# Replacements in an antibody Fv modelled against CheY

The target is the chemotaxis protein CheY from *Treponema pallidum*.

Target sequence: MISKQDFPTINDRVPAGQKPNGAPYRVLVVDDSMFVSKQIGQILTSEGYEVADTAVDGVDGVEKYKAMSPGVDLVTMDITMPKMDGITALEKILEFDKNAKVVIISALGKEELVKKALLLGAKNYIVKPLDRKKVLERIASVLK

Starting Fv, numbered sequentially along each chain: VH: EVTLKESGPALVKPTQTLTLTCTFSGFSLSTDGIGVGWIRQPPGKALEWLANIYSDGSKYYNPSLKNRLTISKDTSKNQVVLTMTNMDPVDTATYYCARVTRIGNDVWGQGTMVTVSS VL: DIQMTQSPSSLSASVGDRVTITCLASEDIGIFLAWYQQKPGKAPKLLIYAADLLESGVPSRFSGSGSGTDYTLTISSLQPEDFATYYCQQYSLSPLTFGGGTKVEIK

All structures and binding outcomes here are computed predictions, and none comes from an experiment.

## Mutant 1: VH I103L, VL D28Y and VL D52G

VH Ile103, in CDR-H3, rests against target Lys115 and Leu119. VL Asp28, in CDR-L1, forms a salt bridge with target Lys144, while VL Asp52, in CDR-L2, pairs with target Arg138 and hydrogen-bonds to target Tyr125.

The mutant ranks far below the starting design, which remains the baseline, and has no reliably modelled complex. Removing both carboxylates is a plausible cause, although leucine's different branching could also matter.

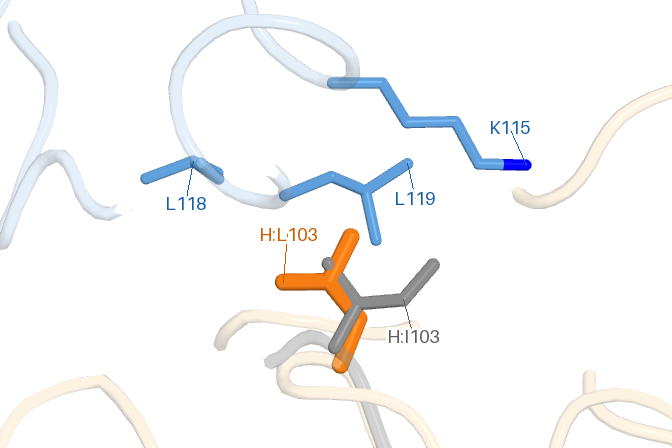
VH I103L beside target Lys115, Leu118 and Leu119, with the old side chain gray, the new one orange and target residues blue. The close-ups each come from a single predicted structure, whose polar contacts are dashed; only those that persist from model to model count as bonds in the text.

## Mutant 2: VL D28Q, G30F and S56Q

Glutamine removes the charge that VL Asp28 offers target Lys144. VL Gly30, in CDR-L1, grazes target Ser141, and VL Ser56, in CDR-L2, just reaches target Glu112 and Lys115.

Predicted binding is far weaker, so the baseline stays. The Fv's placement is too uncertain to assign contacts. Lost charge or crowding by phenylalanine could each be responsible.

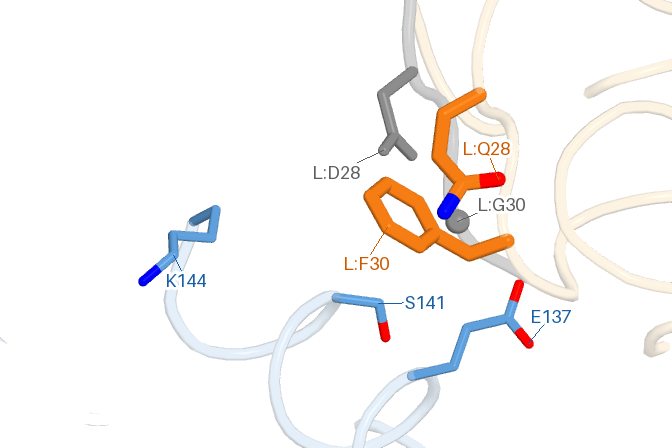
VL D28Q and G30F with target Glu137, Ser141 and Lys144.

## Mutant 3: VL G30Y

VL Gly30, lightly touching target Ser141, becomes tyrosine.

This replacement alone is predicted to be strongly deleterious and is dropped. No dependable binding geometry emerges. There may be too little room for a ring beside the target helix, or the loop may need glycine's backbone freedom.

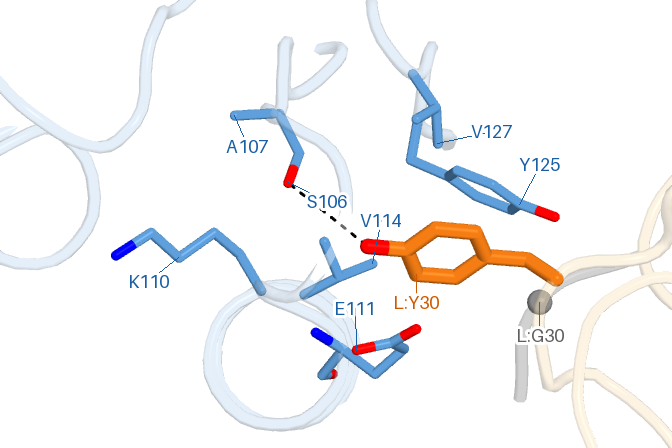
VL G30Y, with the baseline overlaid on the mutant's pose, near target Lys110, Glu111, Val114 and Tyr125.

## Mutant 4: VL S92E

VL Ser92, in CDR-L3, has no lasting contact with the target and becomes glutamate.

The mutant ranks higher and becomes the baseline. VL Glu92 forms a salt bridge with Lys144, the target's last residue. The longer, negatively charged side chain probably reaches a lysine that serine could not engage, adding to the acidic surface provided by VL Asp28.

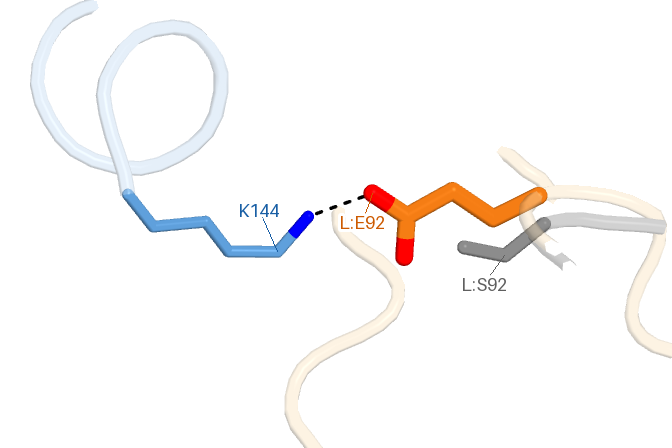
VL S92E with target Lys144.

## Mutant 5: VH R102V

Valine replaces VH Arg102 in CDR-H3. The arginine hydrogen-bonds to the backbone of target Leu119 and Leu120 and lies against those residues and Gly121.

The mutant scores far below the baseline and is discarded, with no trustworthy pose. Backbone carbonyls are exposed where a helix ends, as the target's does here. Arginine can donate hydrogen bonds to them and valine's side chain cannot, which may explain the loss.

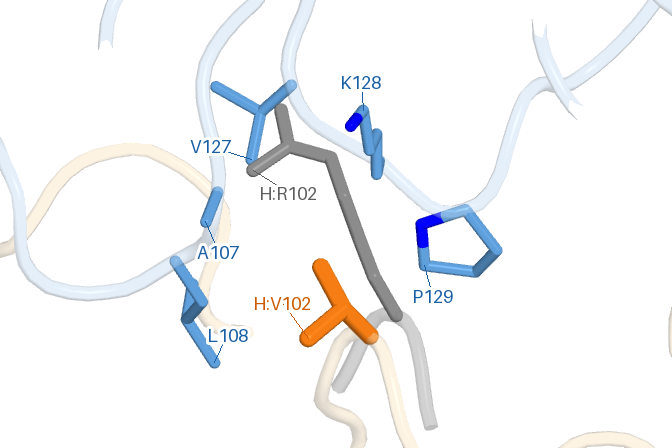
VH R102V, with the baseline overlaid on the mutant's pose, near target Leu108, Val127, Lys128 and Pro129.

## Mutant 6: VH Y60H, VL F32Y and VL S94P

VH Tyr60, in CDR-H2, and VL Ser94, in CDR-L3, make no persistent target contact. VL Phe32, in CDR-L1, brushes target Lys123.

The mutant is predicted to bind more tightly, and all three replacements enter the baseline. VL Tyr32 still only brushes the lysine and the others gain no partner, so contacts do not explain the improvement. Proline might stiffen CDR-L3, but its effect is not isolated.

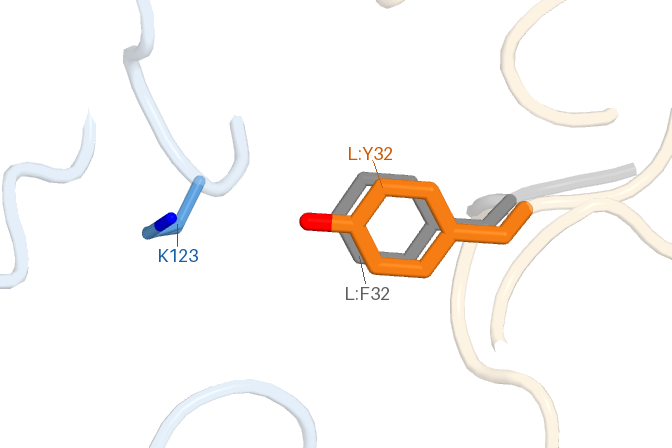
VL F32Y with target Lys123.

## Mutant 7: VH S30T, I34V and Y54D

VH Ser30 and Ile34 lie in CDR-H1, and VH Tyr54 in CDR-H2. None consistently touches the target.

The combination is predicted to be neutral and is not kept. The new residues also stay off the target. Elsewhere, VH Ile103 loses contact with target Lys115, and VL Asp28 loses its salt bridge and backbone hydrogen bond to target Lys144. Why these losses cost so little is unclear.

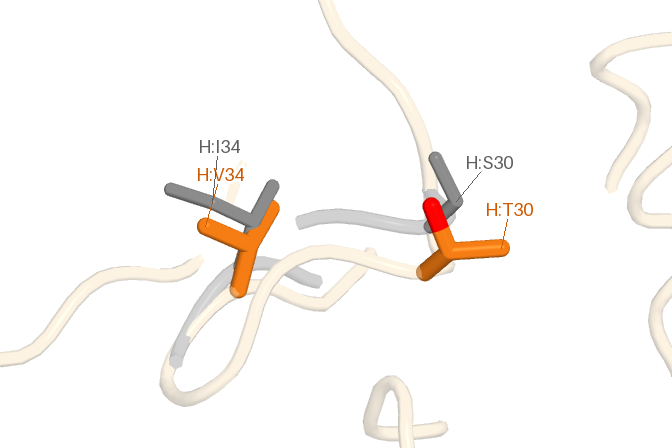
VH S30T and I34V, with no target residue near enough to draw.

## Mutant 8: VH R102Y, VL I31Q and VL E92W

Aromatic residues replace VH Arg102, which bonds to the backbone of target Leu119 and Leu120, and VL Glu92, which pairs with target Lys144. VL Ile31, a CDR-L1 residue against target Asn124, becomes polar.

This mutant ranks far lower and is set aside. No clear binding mode is found. Losing polar anchors on both Fv chains is a likely cause, though the three effects cannot be separated.

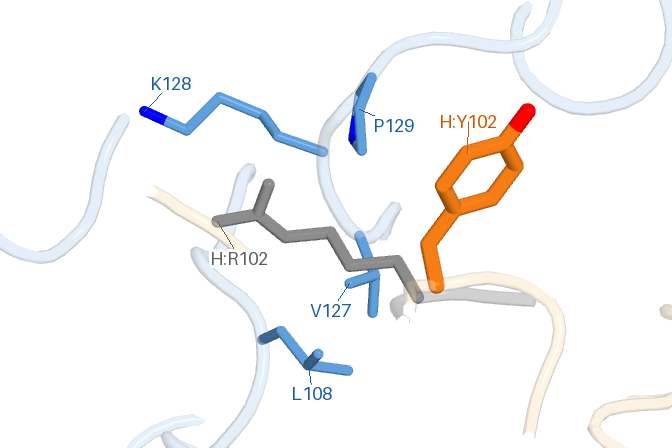
VH R102Y, with the baseline overlaid on the mutant's pose, near target Leu108, Val127, Lys128 and Pro129.

## Mutant 9: VL E92S, P94S and L96S

Three CDR-L3 residues become serine. Of these, only VL Glu92 has a steady target partner, Lys144.

Predicted binding is weaker, and the baseline is retained. None of the serines engages the target. VH Arg102 also loses target Leu120, and VL Asp28 loses its backbone hydrogen bond to target Lys144. The result fits the value of glutamate in mutant 4, although the other replacements may contribute.

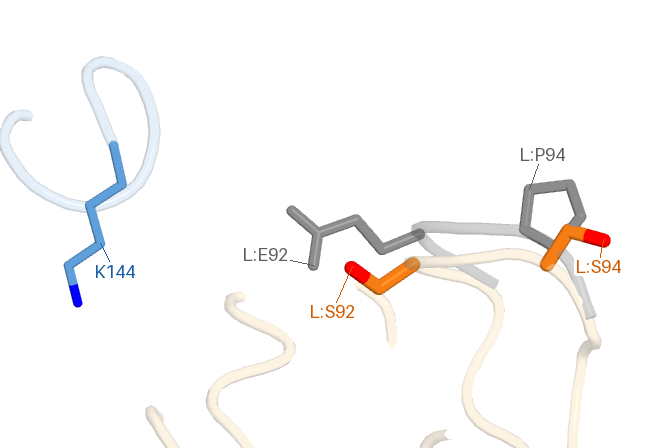
VL E92S and P94S with target Lys144.

## Mutant 10: VH G33K, VH R102G and VL L96G

VH Gly33, in CDR-H1, and VL Leu96 have no regular target contact. VH Arg102 lies along target Leu119 to Gly121, bonding to the backbone.

The set is predicted to be highly deleterious and is rejected. The complex cannot be modelled with confidence. Given mutant 5, removing the arginine could be enough to account for this.

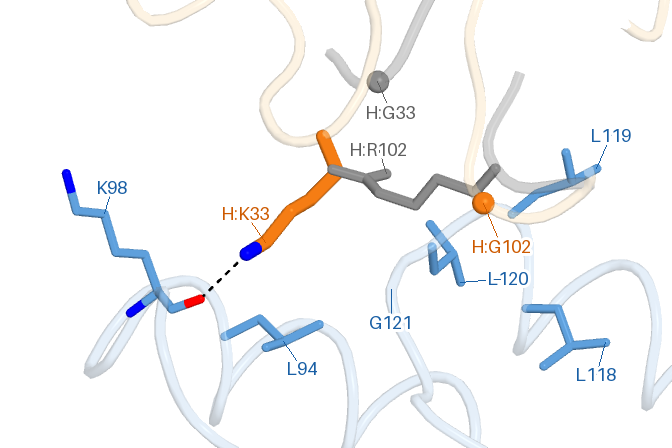
VH R102G and G33K with target Lys98 and Leu118 to Gly121.

## Mutant 11: VH S30T, VH R102N and VL E92S

Shorter, uncharged residues replace VH Arg102, at target Leu119 to Gly121, and VL Glu92, at target Lys144. VH Ser30 has no stable partner.

The mutant scores far below the baseline, which stands. VH Asn102 hydrogen-bonds to the backbone of target Leu118 and Leu119, while VH Thr30 stays unengaged. VH Asp32 gains a salt bridge with target Lys98, and VH Ile103 meets target Leu118. However, VL Ser92 only skims target Lys144, and VL Asp28 loses its salt bridge there. The new contacts apparently cannot make up for arginine's packing and the lost charge pairs.

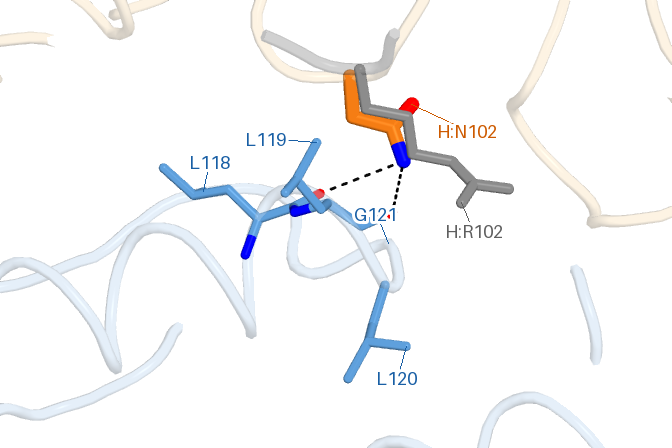
VH R102N with target Leu118 to Gly121.

## Mutant 12: VL G30Y

Tyrosine replaces VL Gly30 in the current baseline, where the glycine lies just within reach of target Ser141 and Lys144.

As in mutant 3, predicted binding is far weaker, and glycine stays. This time contacts can be read: VL Tyr30 presses against both target residues, VL Ile31 gains target Tyr125 and Arg138, and VH Ile103 gains target Leu118. Meanwhile VH Arg102 loses its packing against target Leu119 and Leu120 and its hydrogen bond to the latter. Accommodating the ring seems to shift the Fv at the expense of a more valuable site.

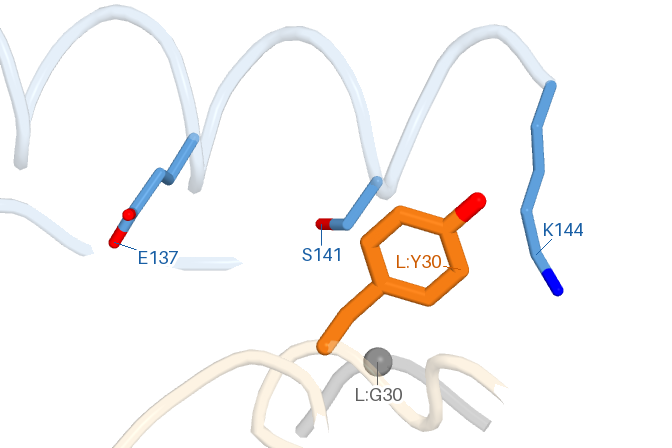
VL G30Y with target Glu137, Ser141 and Lys144.

## Mutant 13: VH I34V, VH Y54D and VL L93G

Two replacements from mutant 7 return alongside glycine for VL Leu93 in CDR-L3. None of the old residues has a sustained target contact.

The mutant ranks slightly higher and becomes the baseline. The new residues make no such contact either, so the small gain may be indirect, perhaps through loop shape. It cannot be assigned to VL L93G, because mutant 7 also carries VH S30T.

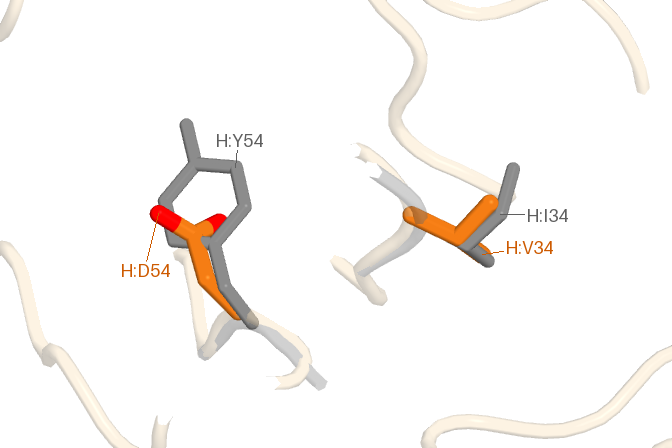
VH I34V and Y54D, with no target residue near enough to draw.

## Mutant 14: VL G30K, I31L and L53I

VL Gly30 grazes target Ser141 and Lys144, and VL Ile31 sits against target Asn124. VL Leu53, in CDR-L2, leans on target Tyr125.

The mutant is predicted to bind much more weakly and is not adopted. VL Lys30 hydrogen-bonds to the backbone of target Lys144, VL Leu31 moves to target Arg138, and VL Ile53 keeps target Tyr125. VL Asp28 loses its salt bridge to target Lys144. Added bulk and positive charge near that lysine may be responsible, though the other replacements could share the cost.

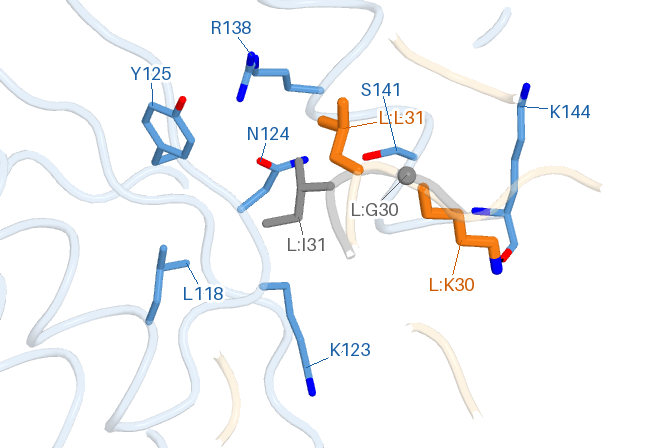
VL I31L and G30K with target Asn124, Tyr125, Arg138, Ser141 and Lys144.

## Mutant 15: VH D32N, VH R102G and VL E92S

VH Asp32, in CDR-H1, has no steady partner. VH Arg102 now bonds to the backbone of target Leu119 and contacts it and Gly121, while VL Glu92 pairs with target Lys144.

The mutant ranks far lower, leaving the baseline unchanged. VH Gly102 scarcely reaches target Leu118 and Leu119, and neither VH Asn32 nor VL Ser92 engages the target. Losing the arginine and glutamate together probably explains the drop.

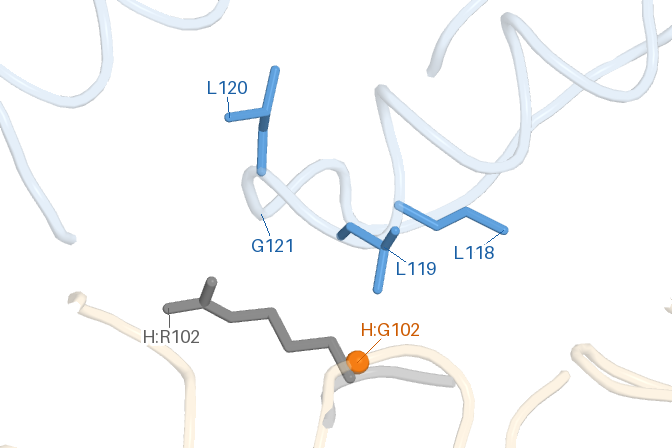
VH R102G with target Leu118 to Gly121.

## Mutant 16: VH I103F, VL D52Y and VL E55W

All three positions become aromatic. VH Ile103 contacts target Lys115 and Leu119, VL Asp52 engages target Tyr125 and Arg138, and VL Glu55, in CDR-L2, forms a salt bridge with target Lys115.

Predicted binding is much weaker, and the mutant is dropped. No well-defined complex results. The rings cannot replace the charge pairs and may also crowd the interface.

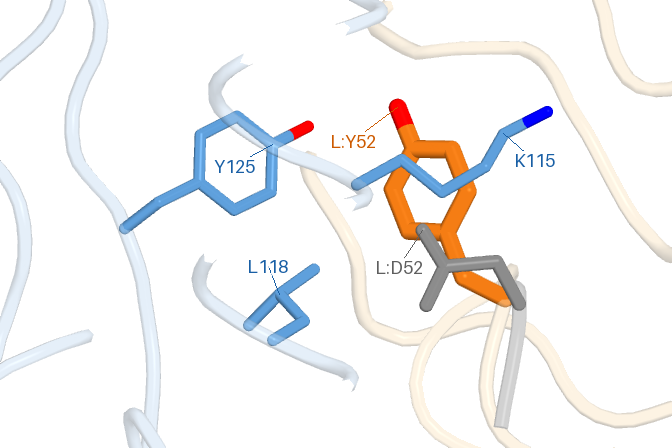
VL D52Y, with the baseline overlaid on the mutant's pose, near target Lys115, Leu118 and Tyr125.

## The final design and what the predictions favor

Mutant 13 is the best design overall and ranks far above the start, with a confidently modelled interface. It carries VH I34V, Y54D and Y60H, and VL F32Y, S92E, L93G and S94P.

Final sequence: VH: EVTLKESGPALVKPTQTLTLTCTFSGFSLSTDGVGVGWIRQPPGKALEWLANIDSDGSKHYNPSLKNRLTISKDTSKNQVVLTMTNMDPVDTATYYCARVTRIGNDVWGQGTMVTVSS VL: DIQMTQSPSSLSASVGDRVTITCLASEDIGIYLAWYQQKPGKAPKLLIYAADLLESGVPSRFSGSGSGTDYTLTISSLQPEDFATYYCQQYEGPPLTFGGGTKVEIK

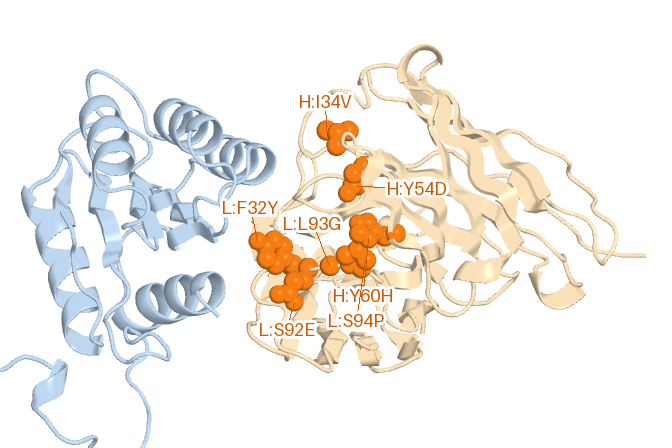
The final complex, with the target pale blue, the Fv pale orange and side chains that differ from the start as orange spheres.

The predictions favor acidic VL side chains facing the target's basic ones: VL Asp28 and Glu92 at target Lys144, VL Asp52 at target Arg138, and VL Glu55 at target Lys115. VL S92E is the only replacement predicted to be beneficial in isolation.

They also favor arginine at VH 102, apparently for its length and its hydrogen bonding to the target backbone at Leu119. Around it, VH Thr101 and Ile103 and VL framework Tyr49 cover the target helix from Lys115 to Leu119. Aliphatic VL Ile31 and Leu53 meet the target strand at Asn124 and Tyr125, while small, polar VL Ser56 and Ser67 hydrogen-bond to target Glu112 and Glu137, respectively.

The predictions argue against replacing VH Arg102, putting a large side chain at VL Gly30, or removing the interface carboxylates, although the last is tested only in combinations. A replacement that adds contacts can still weaken predicted binding if it disturbs these anchors.